The target is a histidine kinase from Methylobacteriaceae, and the sequence used here may represent a single domain of it. The site is a helical surface made largely of leucine, alanine, valine and isoleucine, with several arginines and a few other polar residues.

Target sequence: MIILANRQVSPHMKQNDRAILQDRVRTLVLRYALEAALQRLARLSDATAEEELLRLEHSIVFAARRAGEIQGNVQLAALVAVEDAVEAIRTAFDTVHQRIEAVPAVSLASPTVLAA

Starting minibinder, 73 residues: MSEEKKNLVKMIIALLLLFFSNVSEEEIIEFLRKNLVGAGFVSEEEFEEAAEEVKSKGLSSYEEIVKFAIENL

This is the structural model for those sequences.
């Protein structure tokens, strides 16, 4: 299953650079779309948004890495794709947490806020 | 179900499918069901409706998702 065989820059280095740039731009735009969707969802669910968003973030990252381990042991491209997605998703969540001004990100230093 | 909430759920499903294109669609949808329905963001019926619309409407390409986001967010 070697599907990545034509990474050669035979026509020009521009083609390889263009593909890398295009992929980074695409990931960035998808990250912003995710950020917007999460922000709107958090506003609709105001009372528990921070805790539920944190749980969702952790669940997504955990599931993605587990799926990547199951498949990525054989395919390097799958591991790279998973880690790129995880980075984009974490960044979107971090941005949303900062924008939910009711509880600044620093309050996450206390894992059980209402334990007291 | 609010139309806005359904569109947000559709967006999140479509985005994760693109981010994790090497993971099966069933795994991603089941994961989101557990986390969004389990946390009470949406009901099981609301989630199923959104997921079915993503599957049938083909929110599966970069351009379709960006267009949907601009129109609804």
């Amino acid at each position: 299953m070697i599907i990545l065989a034509n990474r050669q820059v035979s026509p020009h280095m521009k083609q390889n650079d263009r593909a890398i740039l295009q992929d980074r731009v695409r990931t960035l735009v998808l990250r912003y779309a995710l950020e917007a969707a999460l922000q709107r969802l958090a506003r609709l669910s105001d009372a528990t948004a921070e805790e539920e968003l944190l749980r969702l973030e952790h669940s997504i990252v955990f599931a993605a890495r587990r799926a990547g381990e199951i498949q990525g042991n054989v395919q390097l491209a799958a591991l790279v794709a998973v880690e790129d997605a995880v980075e984009a998703i974490r960044t979107a969540f971090d941005t949303v947490h900062q924008r939910i001004e009711a509880v600044p990100a620093v309050s996450l230093a206390s894992p059980t806020v209402l334990a007291a | 179900m609010s139309e806005e909430k359904k569109n947000l759920v559709k967006m999140i499903i479509a985005l994760l499918l693109l981010f994790f294109s090497n993971v099966s669609e069933e795994e991603i949808i089941e994961f989101l069901r557990k986390n969004l329905v389990g946390a009470g963001f949406v009901s099981e019926e609301e989630f199923e409706e959104a997921a079915e619309e993503v599957k049938s409407k083909g929110l599966s390409s970069y351009e379709e998702i960006v267009k949907f986001a601009i129109e609804n967010l």

All structures are computed, and whether a swap strengthens, weakens or maintains binding is likewise predicted, not measured. Each design is made from the best one so far, called the working design, and compared with it.

The first design carries A69L in binder helix 4, where Ala69 only grazes target Ala33. It is inferior by the score. The variant cannot be placed reliably on the target, so its contacts offer no explanation, though leucine may be too bulky here.

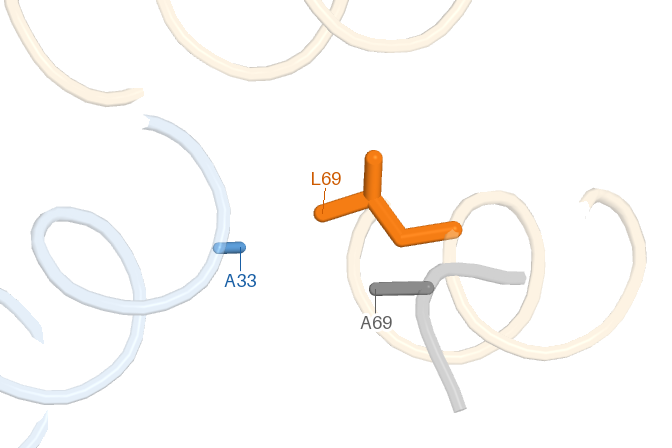
A69L beside target Ala33, with the variant laid onto the earlier pose, the old side chain in gray, the new one in orange and the target in blue. Here and below, any dashes link polar atoms that lie close in one sampled model; a bond that most other predictions lack is treated as absent in the text.

I65L alters another helix 4 residue, Ile65, which lightly touches target Leu30. By the score, this design is inferior. No dependable pose emerges. Since the two side chains are the same size, branching may matter, perhaps for packing within the binder.

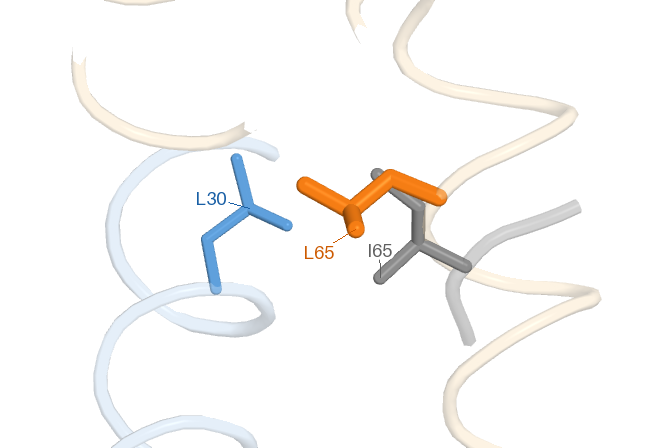
I65L next to target Leu30.

I12L/F19L/F31V changes helices 1 and 2 together. Binder Ile12 brushes target Ala37, Leu38 and Leu41; binder Phe19 lies against target Leu30, Ala85, Ala88 and Ile89; and binder Phe31 covers target Ser59, Ile60 and Ala63. The result is far superior by the score and becomes the working design.

Leu12 still makes only light contact, Leu19 keeps target Leu30, and Val31 keeps target Ser59 and Ile60. Binder Val23 now reaches target Ala64, while binder Glu27 meets target Ala63 and forms a salt bridge with target Arg66. Binder Met11 and Leu15 lose their respective contacts with target Ala37 and Leu30. Removing two aromatic rings may let helix 2 and its preceding loop settle closer, but no single swap can be credited.

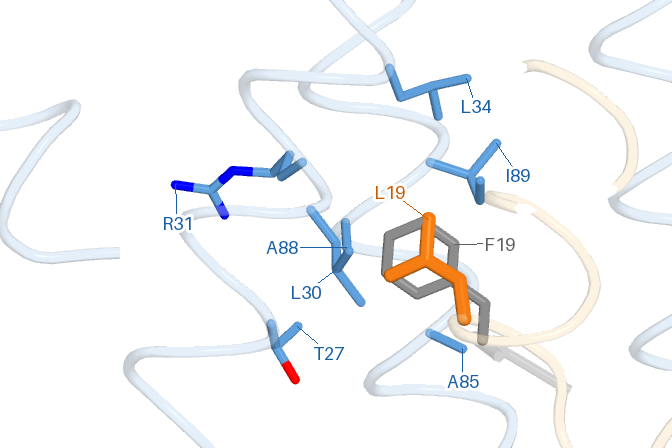
F19L among target residues including Leu30, Leu34, Ala85, Ala88 and Ile89.

V66R puts a long, charged side chain in place of Val66, which rests on target Val29 from helix 4. The design is inferior by the score. The new arginine finds no steady partner, and the binder also loses Tyr62's contact with target Val29 and Glu63's salt bridge to target Arg26. A compact nonpolar residue probably seats this helix better.

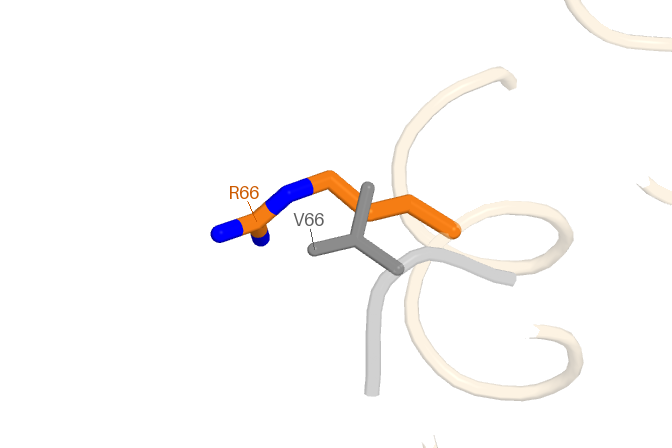
V66R with the old binder laid onto the new pose and no target residue near enough to draw.

E27R reverses the charge of helix 2 residue Glu27, which touches target Ala63 and pairs with target Arg66. The two designs are comparable by the score, and glutamate stays. Arg27 keeps the contact with target Ala63 without the salt bridge, suggesting that this charge pair contributes little.

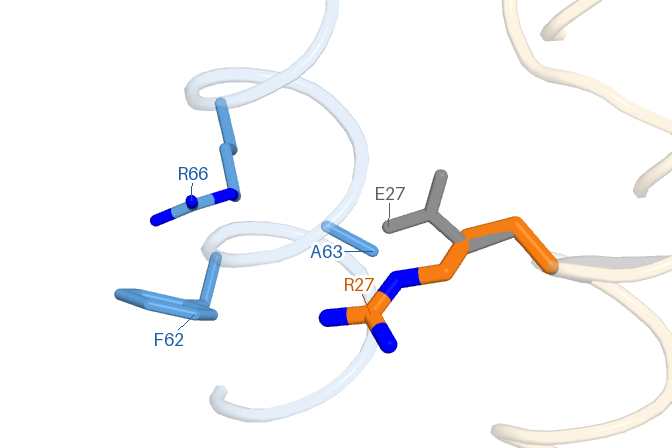
E27R with target Phe62, Ala63 and Arg66.

L73I changes the binder's last residue, Leu73, which lies on target Ala36 and Ala37 and makes a backbone hydrogen bond to target Arg40. This design is inferior by the score. Ile73 holds no steady target contact, and the salt bridge from binder Glu63 to target Arg26 disappears. Branching nearer the backbone may keep the side chain from reaching across the two alanines.

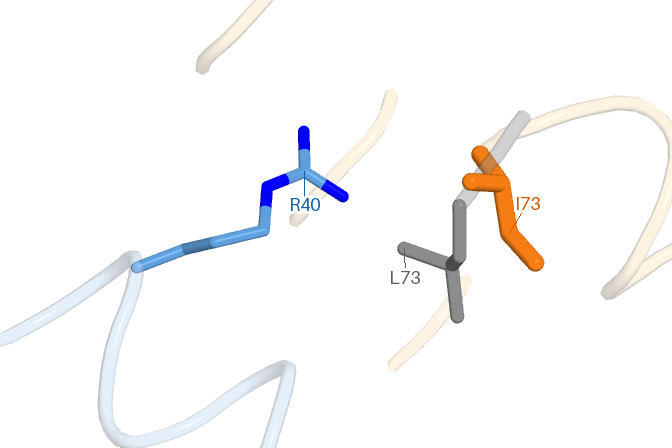
L73I near target Arg40, with the old binder laid onto the new pose.

Y62Q replaces the helix 4 tyrosine that spans target Arg26, Val29 and Leu30. By the score, the design is far inferior. Gln62 only skims target Arg26, and the binder's salt bridges to target Arg26 and Arg66 are lost. The ring likely supplies a broad surface for the aliphatic residues and the arginine's stalk, which a flexible amide cannot match.

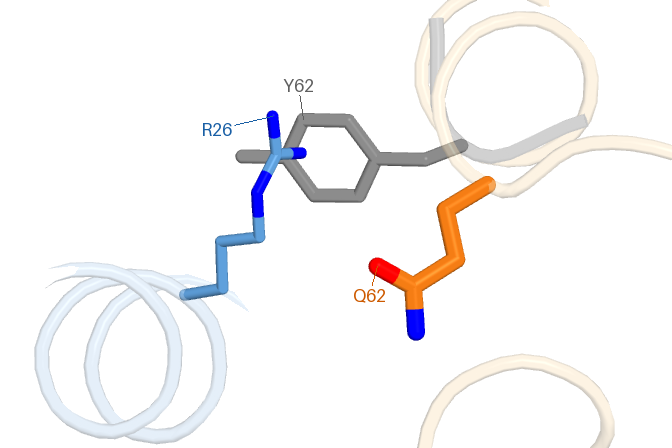
Y62Q beside target Arg26, with the old binder laid onto the new pose.

L18F enlarges Leu18, a helix 1 residue in contact with target Leu30. The design is about level by the score, so leucine is retained. Phe18 meets the same partner, and binder Leu15 regains it too. The position seems to accept either hydrophobic shape.

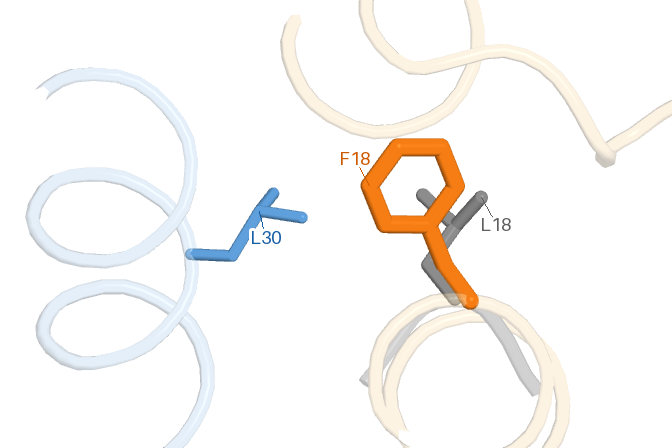
L18F against target Leu30.

L8I shifts the branch point of Leu8, which sits in helix 1 against target Ala37, Arg40 and Leu41. It is superior by the score and becomes the working design. Ile8 keeps target Arg40 and Leu41, and binder Leu15 recovers target Leu30, although binder Glu27 loses its salt bridge. Isoleucine has fewer partners itself, so the benefit may lie in how the whole helix sits.

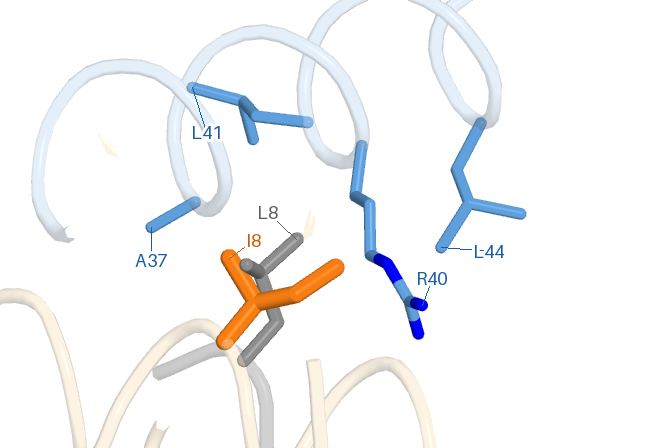
L8I with target Ala37, Arg40, Leu41 and Leu44.

V23T/N35H/F41G alters helix 2 and the loops on either side. Binder Val23 touches target Ala64 and Ala67, binder Asn35 rests on target Leu56 and hydrogen-bonds to target Ser59, and binder Phe41 covers target Leu41 and Leu44. The combination is far inferior by the score. It yields no trustworthy pose. Exchanging a ring for flexible glycine could be costly, but the three effects cannot be separated.

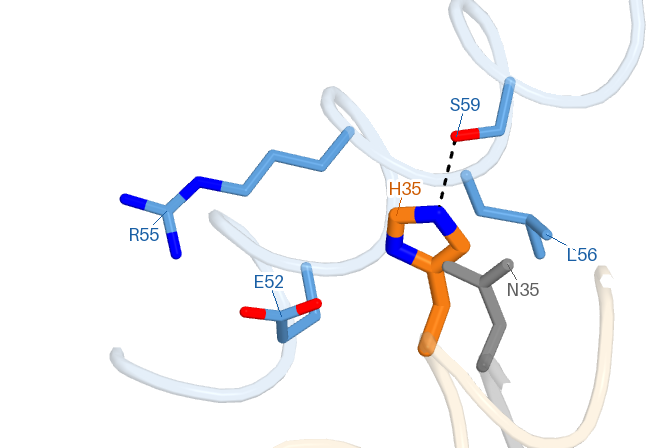
N35H with target Glu52, Arg55, Leu56 and Ser59.

L15E introduces an acid into helix 1, where Leu15 contacts target Leu30, Ala33 and Leu34. The design is far inferior by the score. Glu15 keeps the latter two and hydrogen-bonds to the backbone of target Leu34, but it loses target Leu30, and binder Tyr62 and Val66 both leave target Val29. A hydrogen bond probably cannot repay the cost of stripping water from a carboxylate in this nonpolar patch.

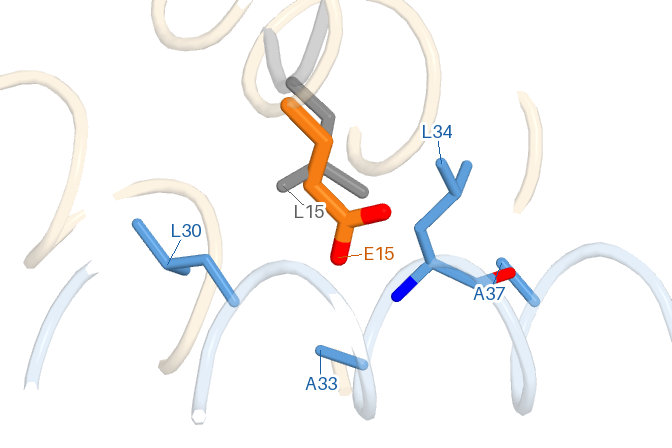
L15E among target Leu30, Ala33, Leu34 and Ala37.

L36V shortens Leu36, which reaches from helix 2 to target Leu41. By the score, this design is far inferior. Val36 has no lasting target contact, and binder Glu27 leaves target Ala63. Valine appears too short to span the gap, and it is also less suited to a helix.

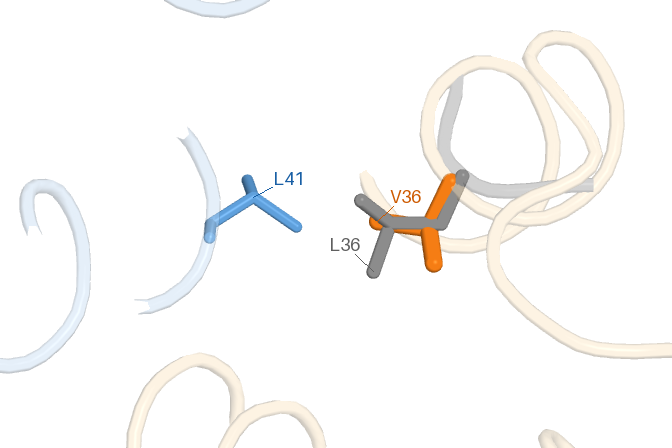
L36V near target Leu41.

I8M returns to binder position 8, where isoleucine meets target Arg40 and Leu41. The design is inferior by the score. Met8 touches target Ala37 and Arg40, but both it and binder Leu36 lose target Leu41, even as other helix 1 residues gain contacts. Isoleucine's compact, beta-branched shape may fit here better than either methionine or leucine.

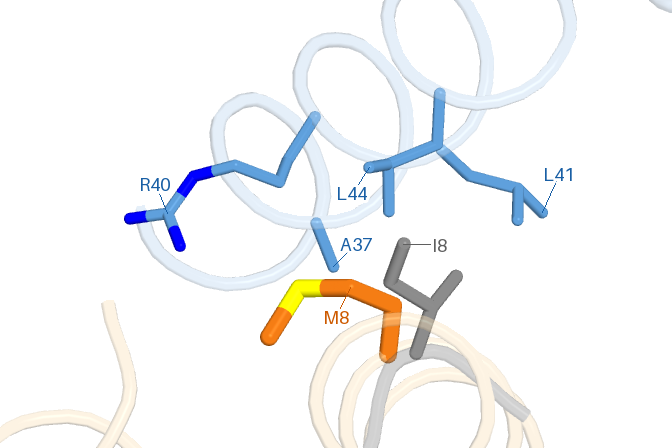
I8M with target Ala37, Arg40, Leu41 and Leu44.

M11A/A39G/A69L spans three helices. Binder Met11 lies on target Ala37, binder Ala39 meets target Glu52, and binder Ala69 grazes target Ala33. The design is inferior by the score. Ala11 loses steady contact, Gly39 scarcely reaches target Glu52, and Leu69 only brushes target Leu30 and Ala33. Binder Phe41 moves from target Leu44 to target Ser45, Glu52 and Leu53. The two truncations may cost useful packing, though A69L was already unfavorable alone in the starting design.

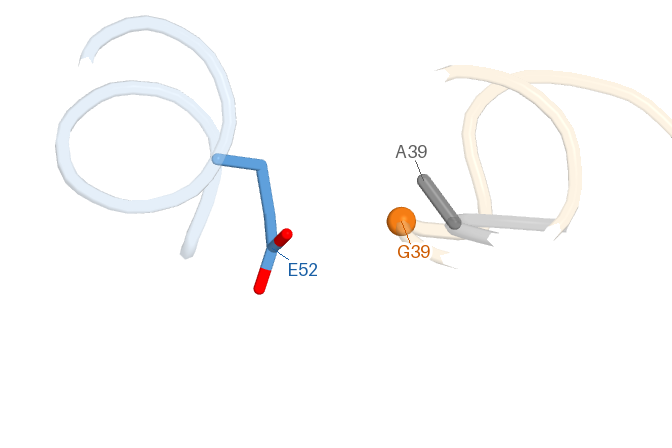
A39G beside target Glu52.

V66L lengthens binder Val66, the neighbor of target Val29, while keeping it nonpolar. It is far inferior by the score. Leu66 makes only glancing contact with target Leu30, and binder Leu15 and Leu36 lose target Leu30 and Leu41, respectively. Together with V66R, this suggests that the position depends on valine's size and shape as well as its hydrophobicity.

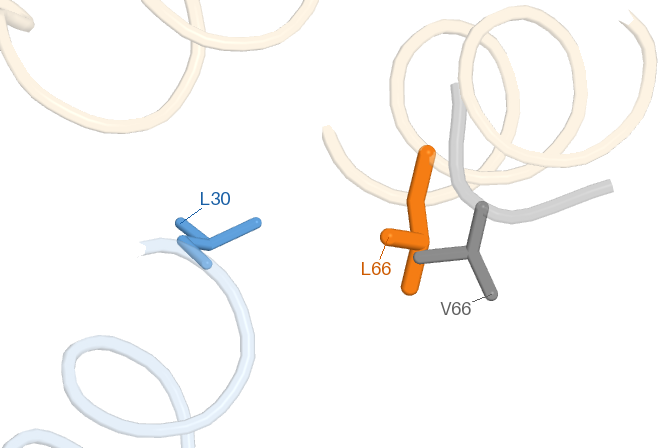
V66L near target Leu30, with the old binder laid onto the new pose.

E4M removes the charge of Glu4, a helix 1 residue that forms salt bridges with target Arg40 and Arg43 and leans on target Leu44. The design is far inferior by the score. Met4 merely skims target Arg40 and Leu44, and distant contacts with target Val29, Leu30 and Ala63 thin out. An acid held by two arginines probably anchors this end of the helix.

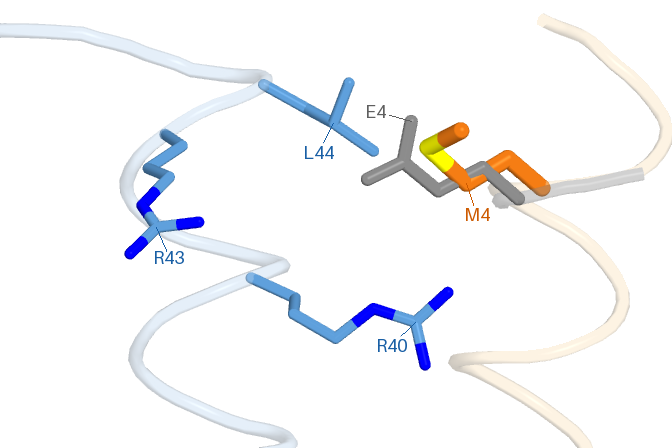
E4M with target Arg40, Arg43 and Leu44.

V31A trims Val31, which faces target Ser59 and Ile60 from helix 2. The design is superior by the score and is carried forward as the working design. Ala31 keeps target Ser59, binder Ile28 gains target Ala64, and binder Glu27 again pairs with target Arg66, while binder Phe20 gives up target Ile60. A small, helix-favoring residue likely lets the two helices approach more closely, consistent with the earlier design containing F31V.

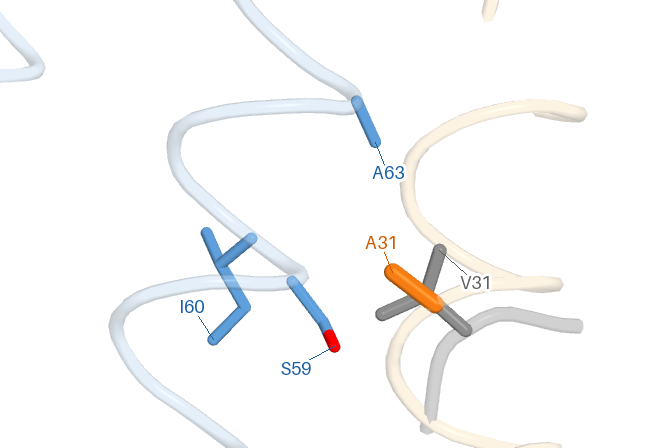
V31A facing target Ser59, Ile60 and Ala63.

I65V takes one carbon from binder Ile65, which has only slight contact with target Leu30. By the score, the design is far inferior. As with I65L, the binder cannot be positioned with confidence. The slight target contact explains neither result; isoleucine's size and branching may both support the binder's own fold.

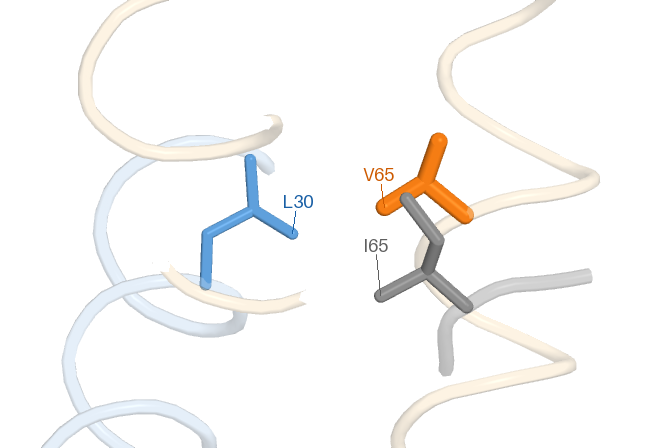
I65V beside target Leu30, with the variant laid onto the earlier pose.

N35Q extends binder Asn35, which touches target Leu56 and hydrogen-bonds to target Ser59. The design is essentially equivalent by the score, and asparagine stays. Gln35 preserves both interactions and adds packing against target Arg55 and Ser59, while binder Leu32 gains target Ile60. Either amide apparently serves, and the extra contacts bring no clear benefit.

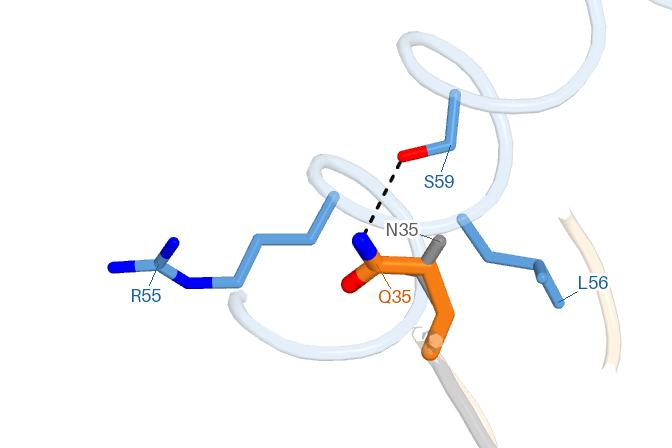
N35Q with target Arg55, Leu56 and Ser59.

The best design overall is the one produced by V31A, which differs from the start by L8I/I12L/F19L/F31A. It is far superior to the starting design by the score, and its interface is predicted with confidence.

Final sequence: MSEEKKNIVKMLIALLLLLFSNVSEEEIIEALRKNLVGAGFVSEEEFEEAAEEVKSKGLSSYEEIVKFAIENL

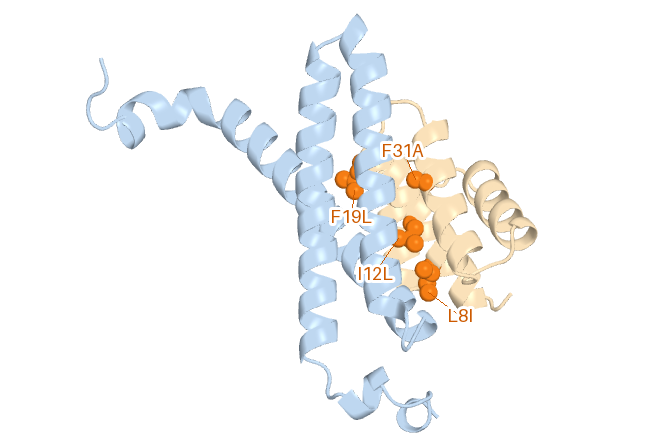
The final complex, with the target in pale blue, the binder in pale orange and the side chains that differ from the start as orange spheres.

The predictions favor a binder that lays closely fitted aliphatic side chains along this target's leucine- and alanine-rich helices. In binder helix 1, that means Ile8 against target Arg40 and Leu41, and a nonpolar Leu15 against target Leu30, Ala33 and Leu34. Leucines at binder positions 12 and 19 belong to the favored set but were never tested alone, and position 18 accepts leucine or phenylalanine. Binder Phe20, never varied, covers a further patch around target Val82, Ala85 and Ile89. Helix 2 does best with alanine at 31, either amide at 35 for target Ser59, and leucine's reach at 36. Toward the binder's C-terminus, the preferences are Tyr62 and Val66 over target Val29, isoleucine at 65, alanine at 69 and leucine at 73.

Among the binder's charges, the predictions favor keeping Glu4 beside target Arg40 and Arg43, whereas the salt bridge from Glu27 appears dispensable. They disfavor charge in the nonpolar patch at binder position 15, added bulk at 31, 66 or 69, a shorter side chain at 36 and loss of the ring at 62. Even conservative exchanges among leucine, isoleucine and valine call for care, because side-chain shape can markedly change predicted binding at this site.